Substitutions in a helical minibinder against lysozyme

The starting design is a 71-residue minibinder that rests against lysozyme mainly through its second helix, with help from its N-terminal loop. Nothing here is measured: every structure and every outcome is computed.

Target sequence: MFNGIDVSRHQGDIDWDSVNPHIDFSMIRAGFGKNNIDAKARRNVSECERLGIPYGLYWFSYALHPEMAKKEAEYLIEFIGEHKPEYPIVYDFEYDTVTHATKNGVSINRQFVLDSTEEFCRTLEEHGFYAMFYTNRDYYQRYYQASKVAEKYDMWYARYSQSAGRKVTLWQYSDKGKLPGISGYVDLDRTERDYPLIIKKNNLNNWR

Starting binder: MKLPRRDGESPESRARRKAIAAELEALMRLISRAIDAISSSPAGGSPSGHRAVQELRRLRRRIQELLVELS

Co-folded model of the target and the binder:
Amino acid sequence: MFNGIDVSRHQGDIDWDSVNPHIDFSMIRAGFGKNNIDAKARRNVSECERLGIPYGLYWFSYALHPEMAKKEAEYLIEFIGEHKPEYPIVYDFEYDTVTHATKNGVSINRQFVLDSTEEFCRTLEEHGFYAMFYTNRDYYQRYYQASKVAEKYDMWYARYSQSAGRKVTLWQYSDKGKLPGISGYVDLDRTERDYPLIIKKNNLNNWR
Amino acid sequence: MKLPRRDGESPESRARRKAIAAELEALMRLISRAIDAISSSPAGGSPSGHRAVQELRRLRRRIQELLVELS
Repeated sequence: MFNGIDVSRHQGDIDWDSVNPHIDFSMIRAGFGKNNIDAKARRNVSECERLGIPYGLYWFSYALHPEMAKKEAEYLIEFIGEHKPEYPIVYDFEYDTVTHATKNGVSINRQFVLDSTEEFCRTLEEHGFYAMFYTNRDYYQRYYQASKVAEKYDMWYARYSQSAGRKVTLWQYSDKGKLPGISGYVDLDRTERDYPLIIKKNNLNNWR
Repeated sequence: MKLPRRDGESPESRARRKAIAAELEALMRLISRAIDAISSSPAGGSPSGHRAVQELRRLRRRIQELLVELS
């Protein structure tokens, strides 16, 4: 079992030296929407690289159509630059994504979510990155269950219970984590997959 | 773990690489179980428990690097 956290600007200035003994990996928010870089993203990446903490990256979607999800993948690829993440690169579609779409007169349905996820993940793969999507129990059932997208891509699955309740590759199991070096709560994640081995062995994420 | 063939490799050499990879994967599982056991125990919250887990994580990282090189 590999244990990690996921973080954004909402965790503030993390004391990564204090966090390091307690984790195997971190998932870091790079940005959101139309090229908005997370205010702590560069610091979090730099600190993980300094300490040798394996990390992945995610982008919070505000796409109003699948072509914008492709653009969001392109913003994330630009953010990655020559960095060498050892964990997946993730499409994050959540409730605020739907709320934003509604405010802009766009109806979200199953096909919209599937097309947007496909556009994002396919664009990442075409550039040599290990793609993944994030969802929760409700959205999996509504949008992803029994889809070709869920069959093709690994899933980062949120369910705050004693089990994930399904076979998943990356499980967010708590949003109430407490760690030395982080003020307040942090999301807790776990996986049985050795993503650094998989990614490096397959020359993904800028690994040669 | 699937182990790609190397060009010109003898069956004996491939069998040896597969055996070594399998042993390293078994060690990774043992280390992971030790980390989980310490972390879930009362000792896991102590300074010595944290230090032990940190060293086991470093060892697991080194084995992972060997598996990359072996592939």

At one end of helix 2, binder His50 and Gln54 lie against target His22 and Pro21. In the middle, binder Arg57 and Arg60 form salt bridges with target Asp24, and binder Arg61 with target Glu86. Farther along, binder Gln64 hydrogen-bonds to target Asp194, and binder Leu67 and Val68 meet target Leu197. Each variant is made from the best binder so far, the incumbent, and compared with it.

Q: What do Ser32Leu, Gln54Met and Gln64Phe do together?

A: They are predicted to be strongly deleterious. The variant cannot be placed reliably, so its contacts are unknown. Phenylalanine cannot reproduce the hydrogen bond from binder Gln64 to target Asp194, which may matter, but any of the three substitutions could be responsible.

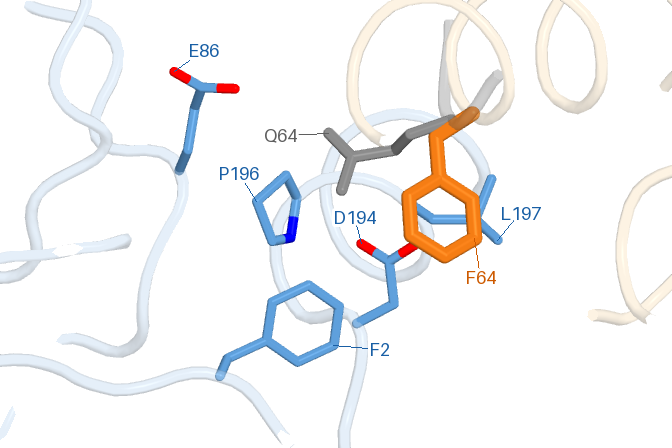
Gln64Phe, overlaid on the earlier pose near target Asp194, Pro196 and Leu197, with the old side chain gray, the new one orange and target residues blue. Here and below, any dashes link polar atoms that lie close in one sampled model; only those that persist from model to model count as bonds in the text.

Q: How about Lys2Leu, Met28Ile and Arg60Glu?

A: This variant is a far poorer predicted binder, with no dependable pose. Glutamate at binder position 60 would bring a negative charge toward target Asp24, replacing attraction with repulsion. That is a plausible cause, though the changes near target Lys201 (position 2) and Phe2 (position 28) may contribute.

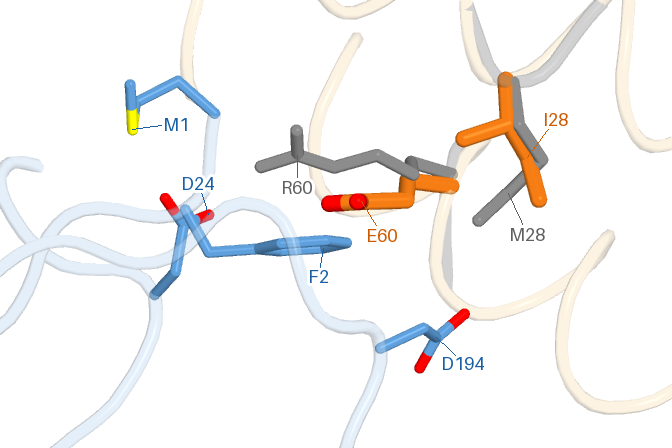
Arg60Glu and Met28Ile, overlaid on the earlier pose, with target Met1, Phe2, Asp24 and Asp194.

Q: What happens with Arg60Ala alone?

A: It is expected to reduce affinity sharply, and the placement is again uncertain. Binder Arg60 does three jobs: it pairs with target Asp24, lies against target Phe2 and hydrogen-bonds to the backbone of target Met1. Alanine has neither the reach nor the charge, so it probably removes an anchor.

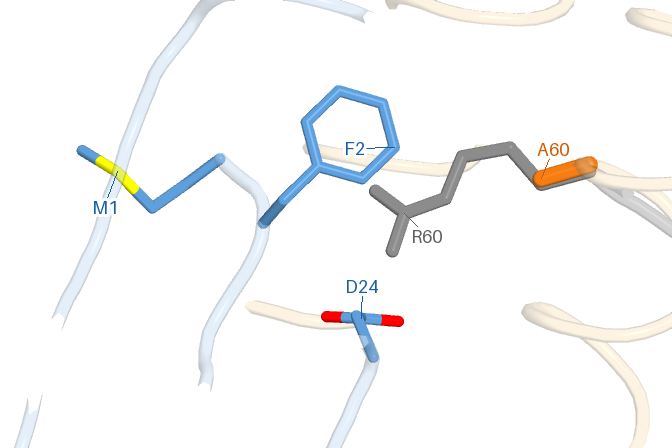
Arg60Ala, overlaid on the earlier pose, with target Met1, Phe2 and Asp24.

Q: What does His50Lys do?

A: It is strongly favored by the calculation and becomes the incumbent. The contacts do not explain why. The histidine rests on target His22, whereas the lysine finds no consistent partner, and binder Arg57 also loses its hydrogen bond to the backbone of target Pro21.

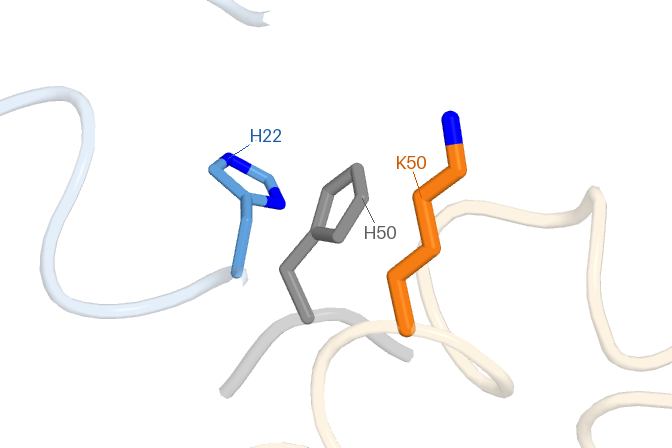
His50Lys beside target His22.

Q: How does Gln64Arg fare?

A: The calculation strongly disfavors it. The arginine trades glutamine's hydrogen bond to target Asp194 for a salt bridge and reaches target Leu197. Meanwhile binder Val68 loses touch with that leucine, and binder Arg57 gains contacts with target Pro21 and Ile23. These changes offer no clear reason for so large a drop, and show that an added salt bridge guarantees nothing.

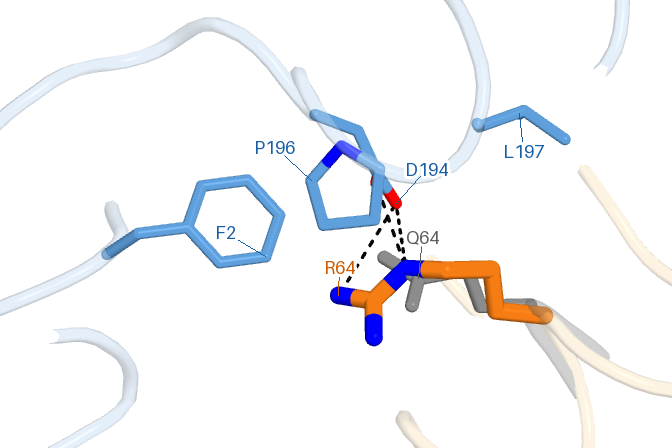
Gln64Arg with target Asp194, Pro196 and Leu197.

Q: What about Ser39Arg, in helix 1?

A: It is predicted to be neutral and is not kept. Where serine has no regular partner, arginine hydrogen-bonds to the backbones of target Pro21 and Ile23, lies against His22 and Ile23, and pairs with Asp24. However, binder Arg57 gives up that same aspartate and turns to target Asn20. One arginine seems to replace the other, which may leave little net gain.

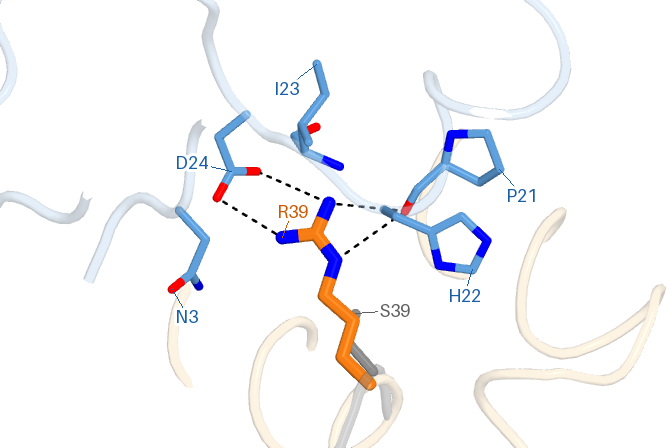
Ser39Arg with target Pro21, His22, Ile23 and Asp24, the old binder overlaid on the new pose.

Q: What comes of combining Ser32Thr, Ser39Arg and Gln64Arg?

A: The result is a better predicted binder, and all three join Lys50 in the incumbent. The pose shifts. Binder Thr32 rests on target Met1, which serine only grazes, while binder Arg39 and Arg64 form salt bridges with target Asp24 and Asp194. Binder Lys50 now meets target Pro21 as binder Gln54 draws away, and binder Arg57 turns to target Asn20. Neither arginine helps alone, so the shifted pose may suit them better, but no single substitution can take the credit.

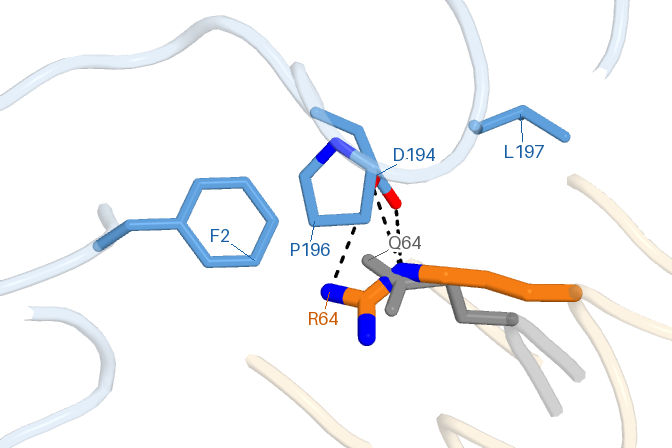
Gln64Arg in the triple variant, with target Asp194, Pro196 and Leu197.

Q: What do Thr32Met, Asp36Phe and Arg39Met do to helix 1?

A: Together they are expected to reduce affinity greatly, and no trustworthy pose emerges. Methionine cannot supply the salt bridge and backbone hydrogen bonds of binder Arg39. The larger side chains at 32 and 36 might also crowd the target's N-terminus, but these effects cannot be separated.

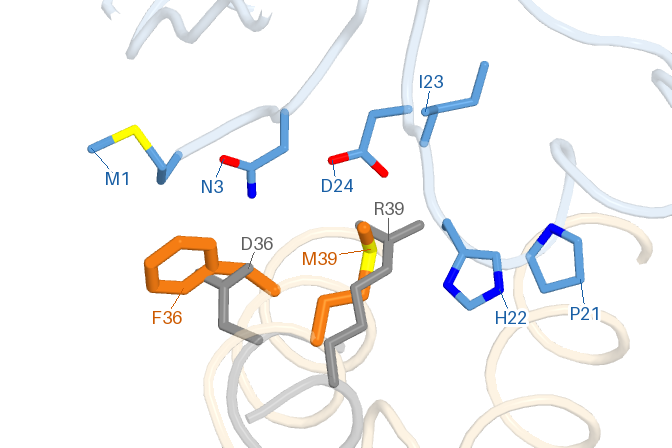
Arg39Met and Asp36Phe with target Met1, Asn3 and Pro21 through Asp24.

Q: What is the effect of Gln54Phe?

A: Predicted binding is about the same, so the incumbent stays. The glutamine only brushes target Asn20 and Pro21, while the aromatic ring packs against both. Binder Arg57 loses its hydrogen bond to the backbone of target Ile23, perhaps cancelling the gain.

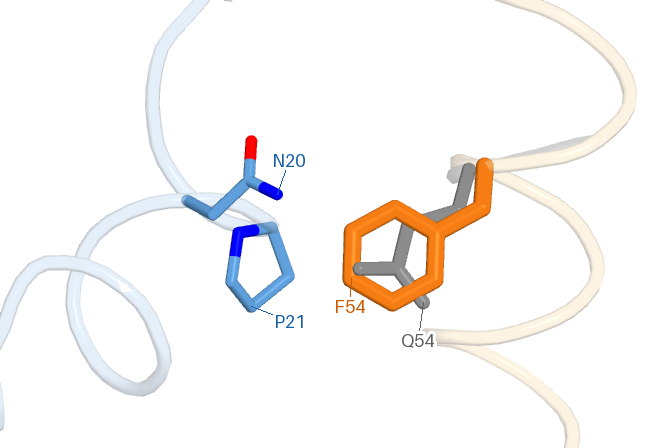
Gln54Phe beside target Asn20 and Pro21.

Q: And Arg57Leu?

A: This substitution is predicted to be neutral and is not adopted. Leucine gives up the arginine's hydrogen bonds to target Asn20 and Ile23 and hardly reaches the surface, while binder Arg64 loses contact with target Leu197. Those bonds appear dispensable in this pose, possibly because binder Arg39 holds the same stretch of target.

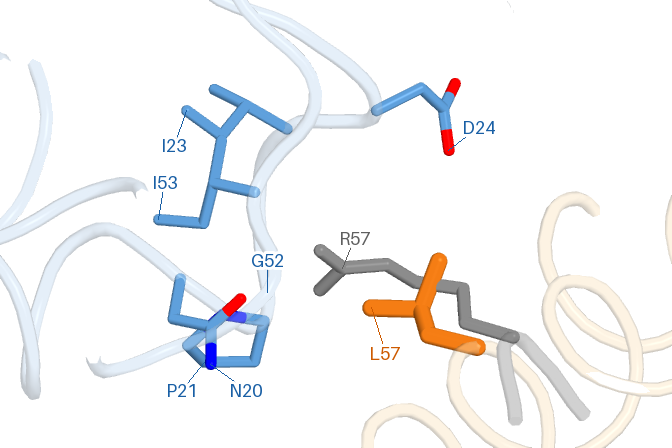
Arg57Leu with target Asn20, Ile23 and Asp24.

Q: How do Lys50His, Arg57Tyr and Arg64Val fare together?

A: They give a much poorer predicted binder whose position is unresolved. The variant reverses the favorable His50Lys, replaces the arginine facing target Asn20, and removes the charge that pairs with target Asp194. Any of these could contribute.

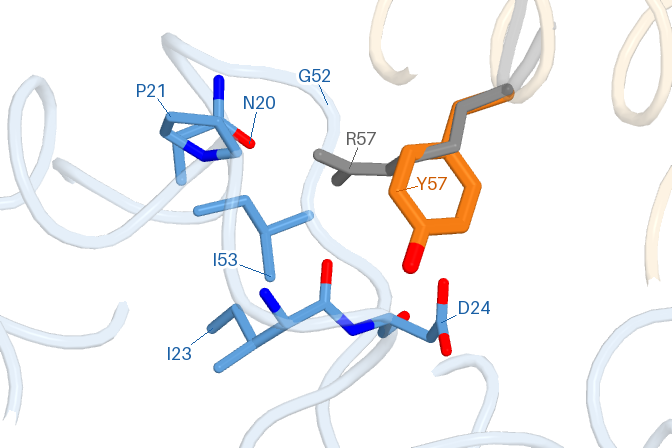
Arg57Tyr, overlaid on the earlier pose, with target Asn20, Ile23 and Asp24.

Q: What about Lys2Arg, Asp36Ala and Arg39Gln?

A: The set is heavily disfavored by the calculation and yields no reliable complex. In the incumbent, binder Lys2 makes a backbone hydrogen bond to target Lys201, and binder Asp36 only skims target Met1 and Asn3. Binder Arg39 seems to have the most to lose, since glutamine is shorter and uncharged, although it is not changed alone.

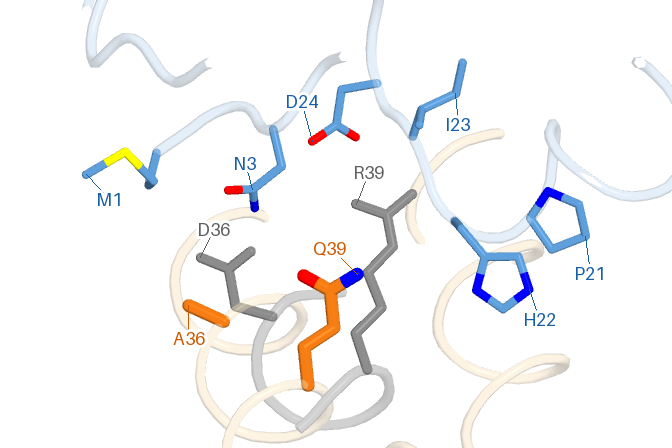
Arg39Gln and Asp36Ala with target Met1, Asn3 and Pro21 through Asp24.

Q: What does Val53Glu do, in helix 2?

A: It is predicted to be highly deleterious. Valine makes only glancing contact with target Pro21, and glutamate makes no lasting contact at all. Yet binder Arg39 loses both its hydrogen bonds to the target backbone and its packing against target His22. The new carboxylate may draw that arginine away from the target.

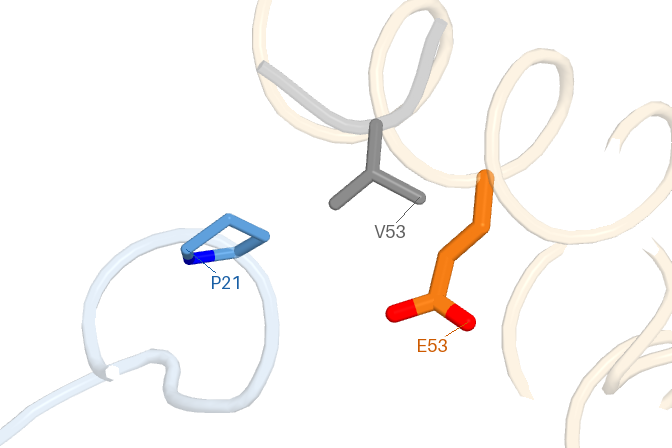
Val53Glu near target Pro21.

Q: How does Arg60Phe fare?

A: A large loss of affinity is expected, and the variant has no well-defined pose. A phenyl ring could in principle pack against target Phe2, but it cannot pair with target Asp24. Taken with the alanine and glutamate variants, this suggests that bulk alone cannot stand in for the arginine.

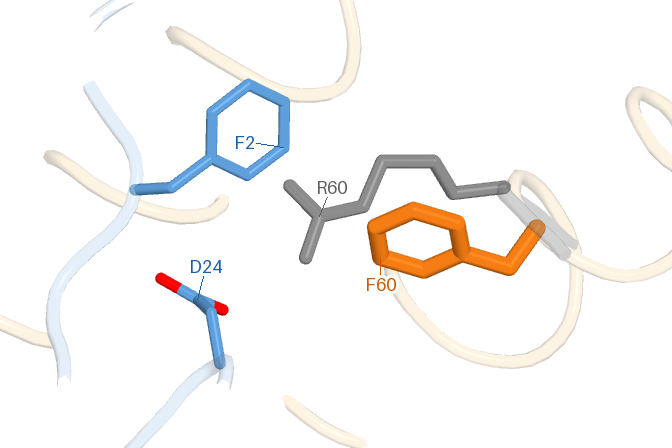
Arg60Phe, overlaid on the earlier pose, with target Phe2 and Asp24.

Q: What happens with Gln54Leu?

A: It is expected to enhance affinity and is carried into the incumbent. Like phenylalanine, leucine turns a marginal contact into packing against target Asn20 and Pro21, but it leaves the hydrogen bonds of binder Arg57 intact. The smaller nonpolar side chain probably fits against the proline ring with less disturbance to its neighbors.

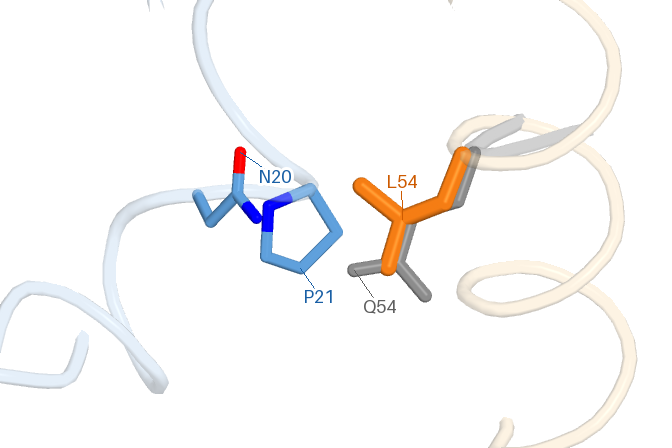
Gln54Leu beside target Asn20 and Pro21.

Q: What is the effect of Asp36Asn?

A: The calculation is essentially indifferent, and aspartate stays. In this incumbent, binder Asp36 hydrogen-bonds to the backbone of target Met1. Asparagine keeps that bond and adds one to target Asn3, which may be worth little more than the bonds to water it replaces.

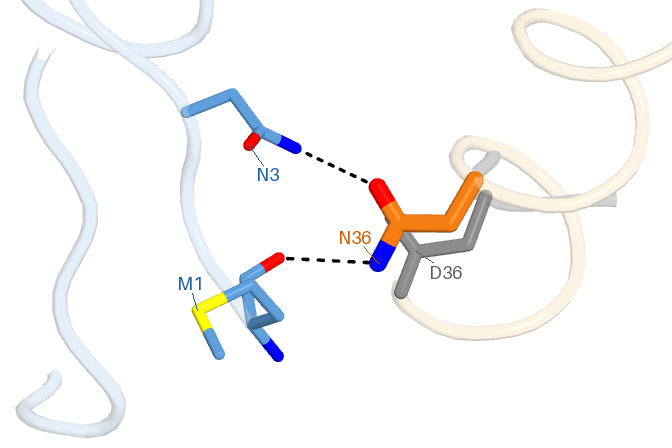
Asp36Asn with target Met1 and Asn3.

Q: What does Arg57Lys do?

A: It is predicted to be neutral, leaving the incumbent in place. Lysine makes the same hydrogen bonds as arginine, to target Asn20 and to the backbones of Asn20 and Ile23. Since leucine is also tolerated, this position appears permissive.

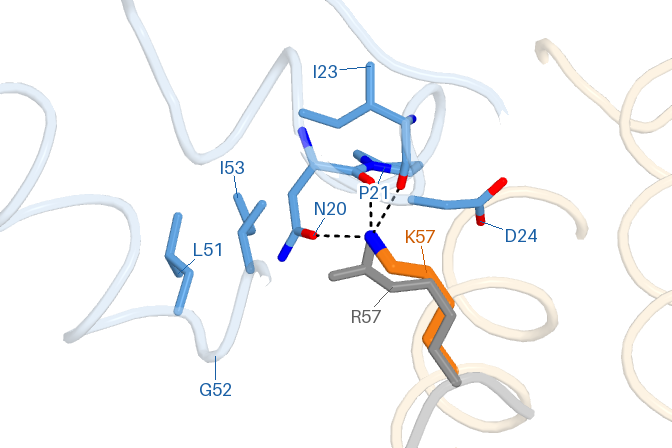
Arg57Lys with target Asn20, Ile23 and Asp24.

The best design overall carries Ser32Thr, Ser39Arg, His50Lys, Gln54Leu and Gln64Arg. It is a far better predicted binder than the start, and its interface is modelled with confidence.

Final binder: MKLPRRDGESPESRARRKAIAAELEALMRLITRAIDAIRSSPAGGSPSGKRAVLELRRLRRRIRELLVELS

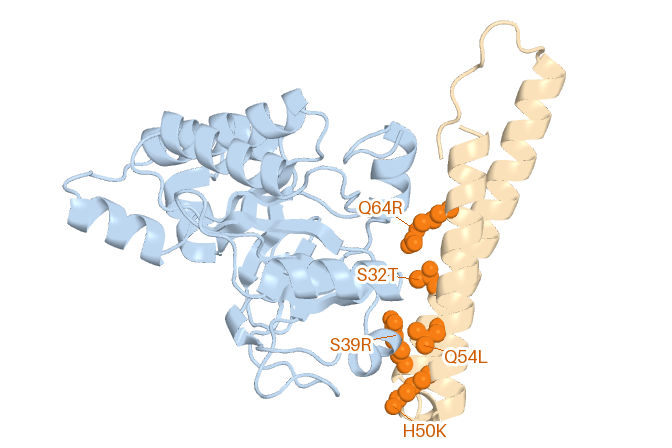
The final complex, with the target pale blue, the binder pale orange and side chains that differ from the start as orange spheres.

Against this target, the predictions favor long, positively charged side chains around target Asp24. Binder Arg60 has the clearest support, since every replacement tried is strongly disfavored. Binder Arg39 shares that aspartate and bonds to the nearby target backbone, while binder Arg64 pairs with target Asp194. These two arginines are favored when introduced together with Thr32, though neither is alone.

The predictions also favor a medium-sized nonpolar side chain at binder position 54, against target Pro21, and lysine over histidine at 50, for unclear reasons. Binder Arg61, Leu67 and Val68 extend the interface to target Glu86, Leu197 and Lys200, respectively, but are untested. Binder position 57 accepts lysine or leucine, and 36 accepts asparagine. The calculations argue against glutamate at 53 and against removing Arg60, and, less directly, against giving up Arg39 once the pose has formed around it.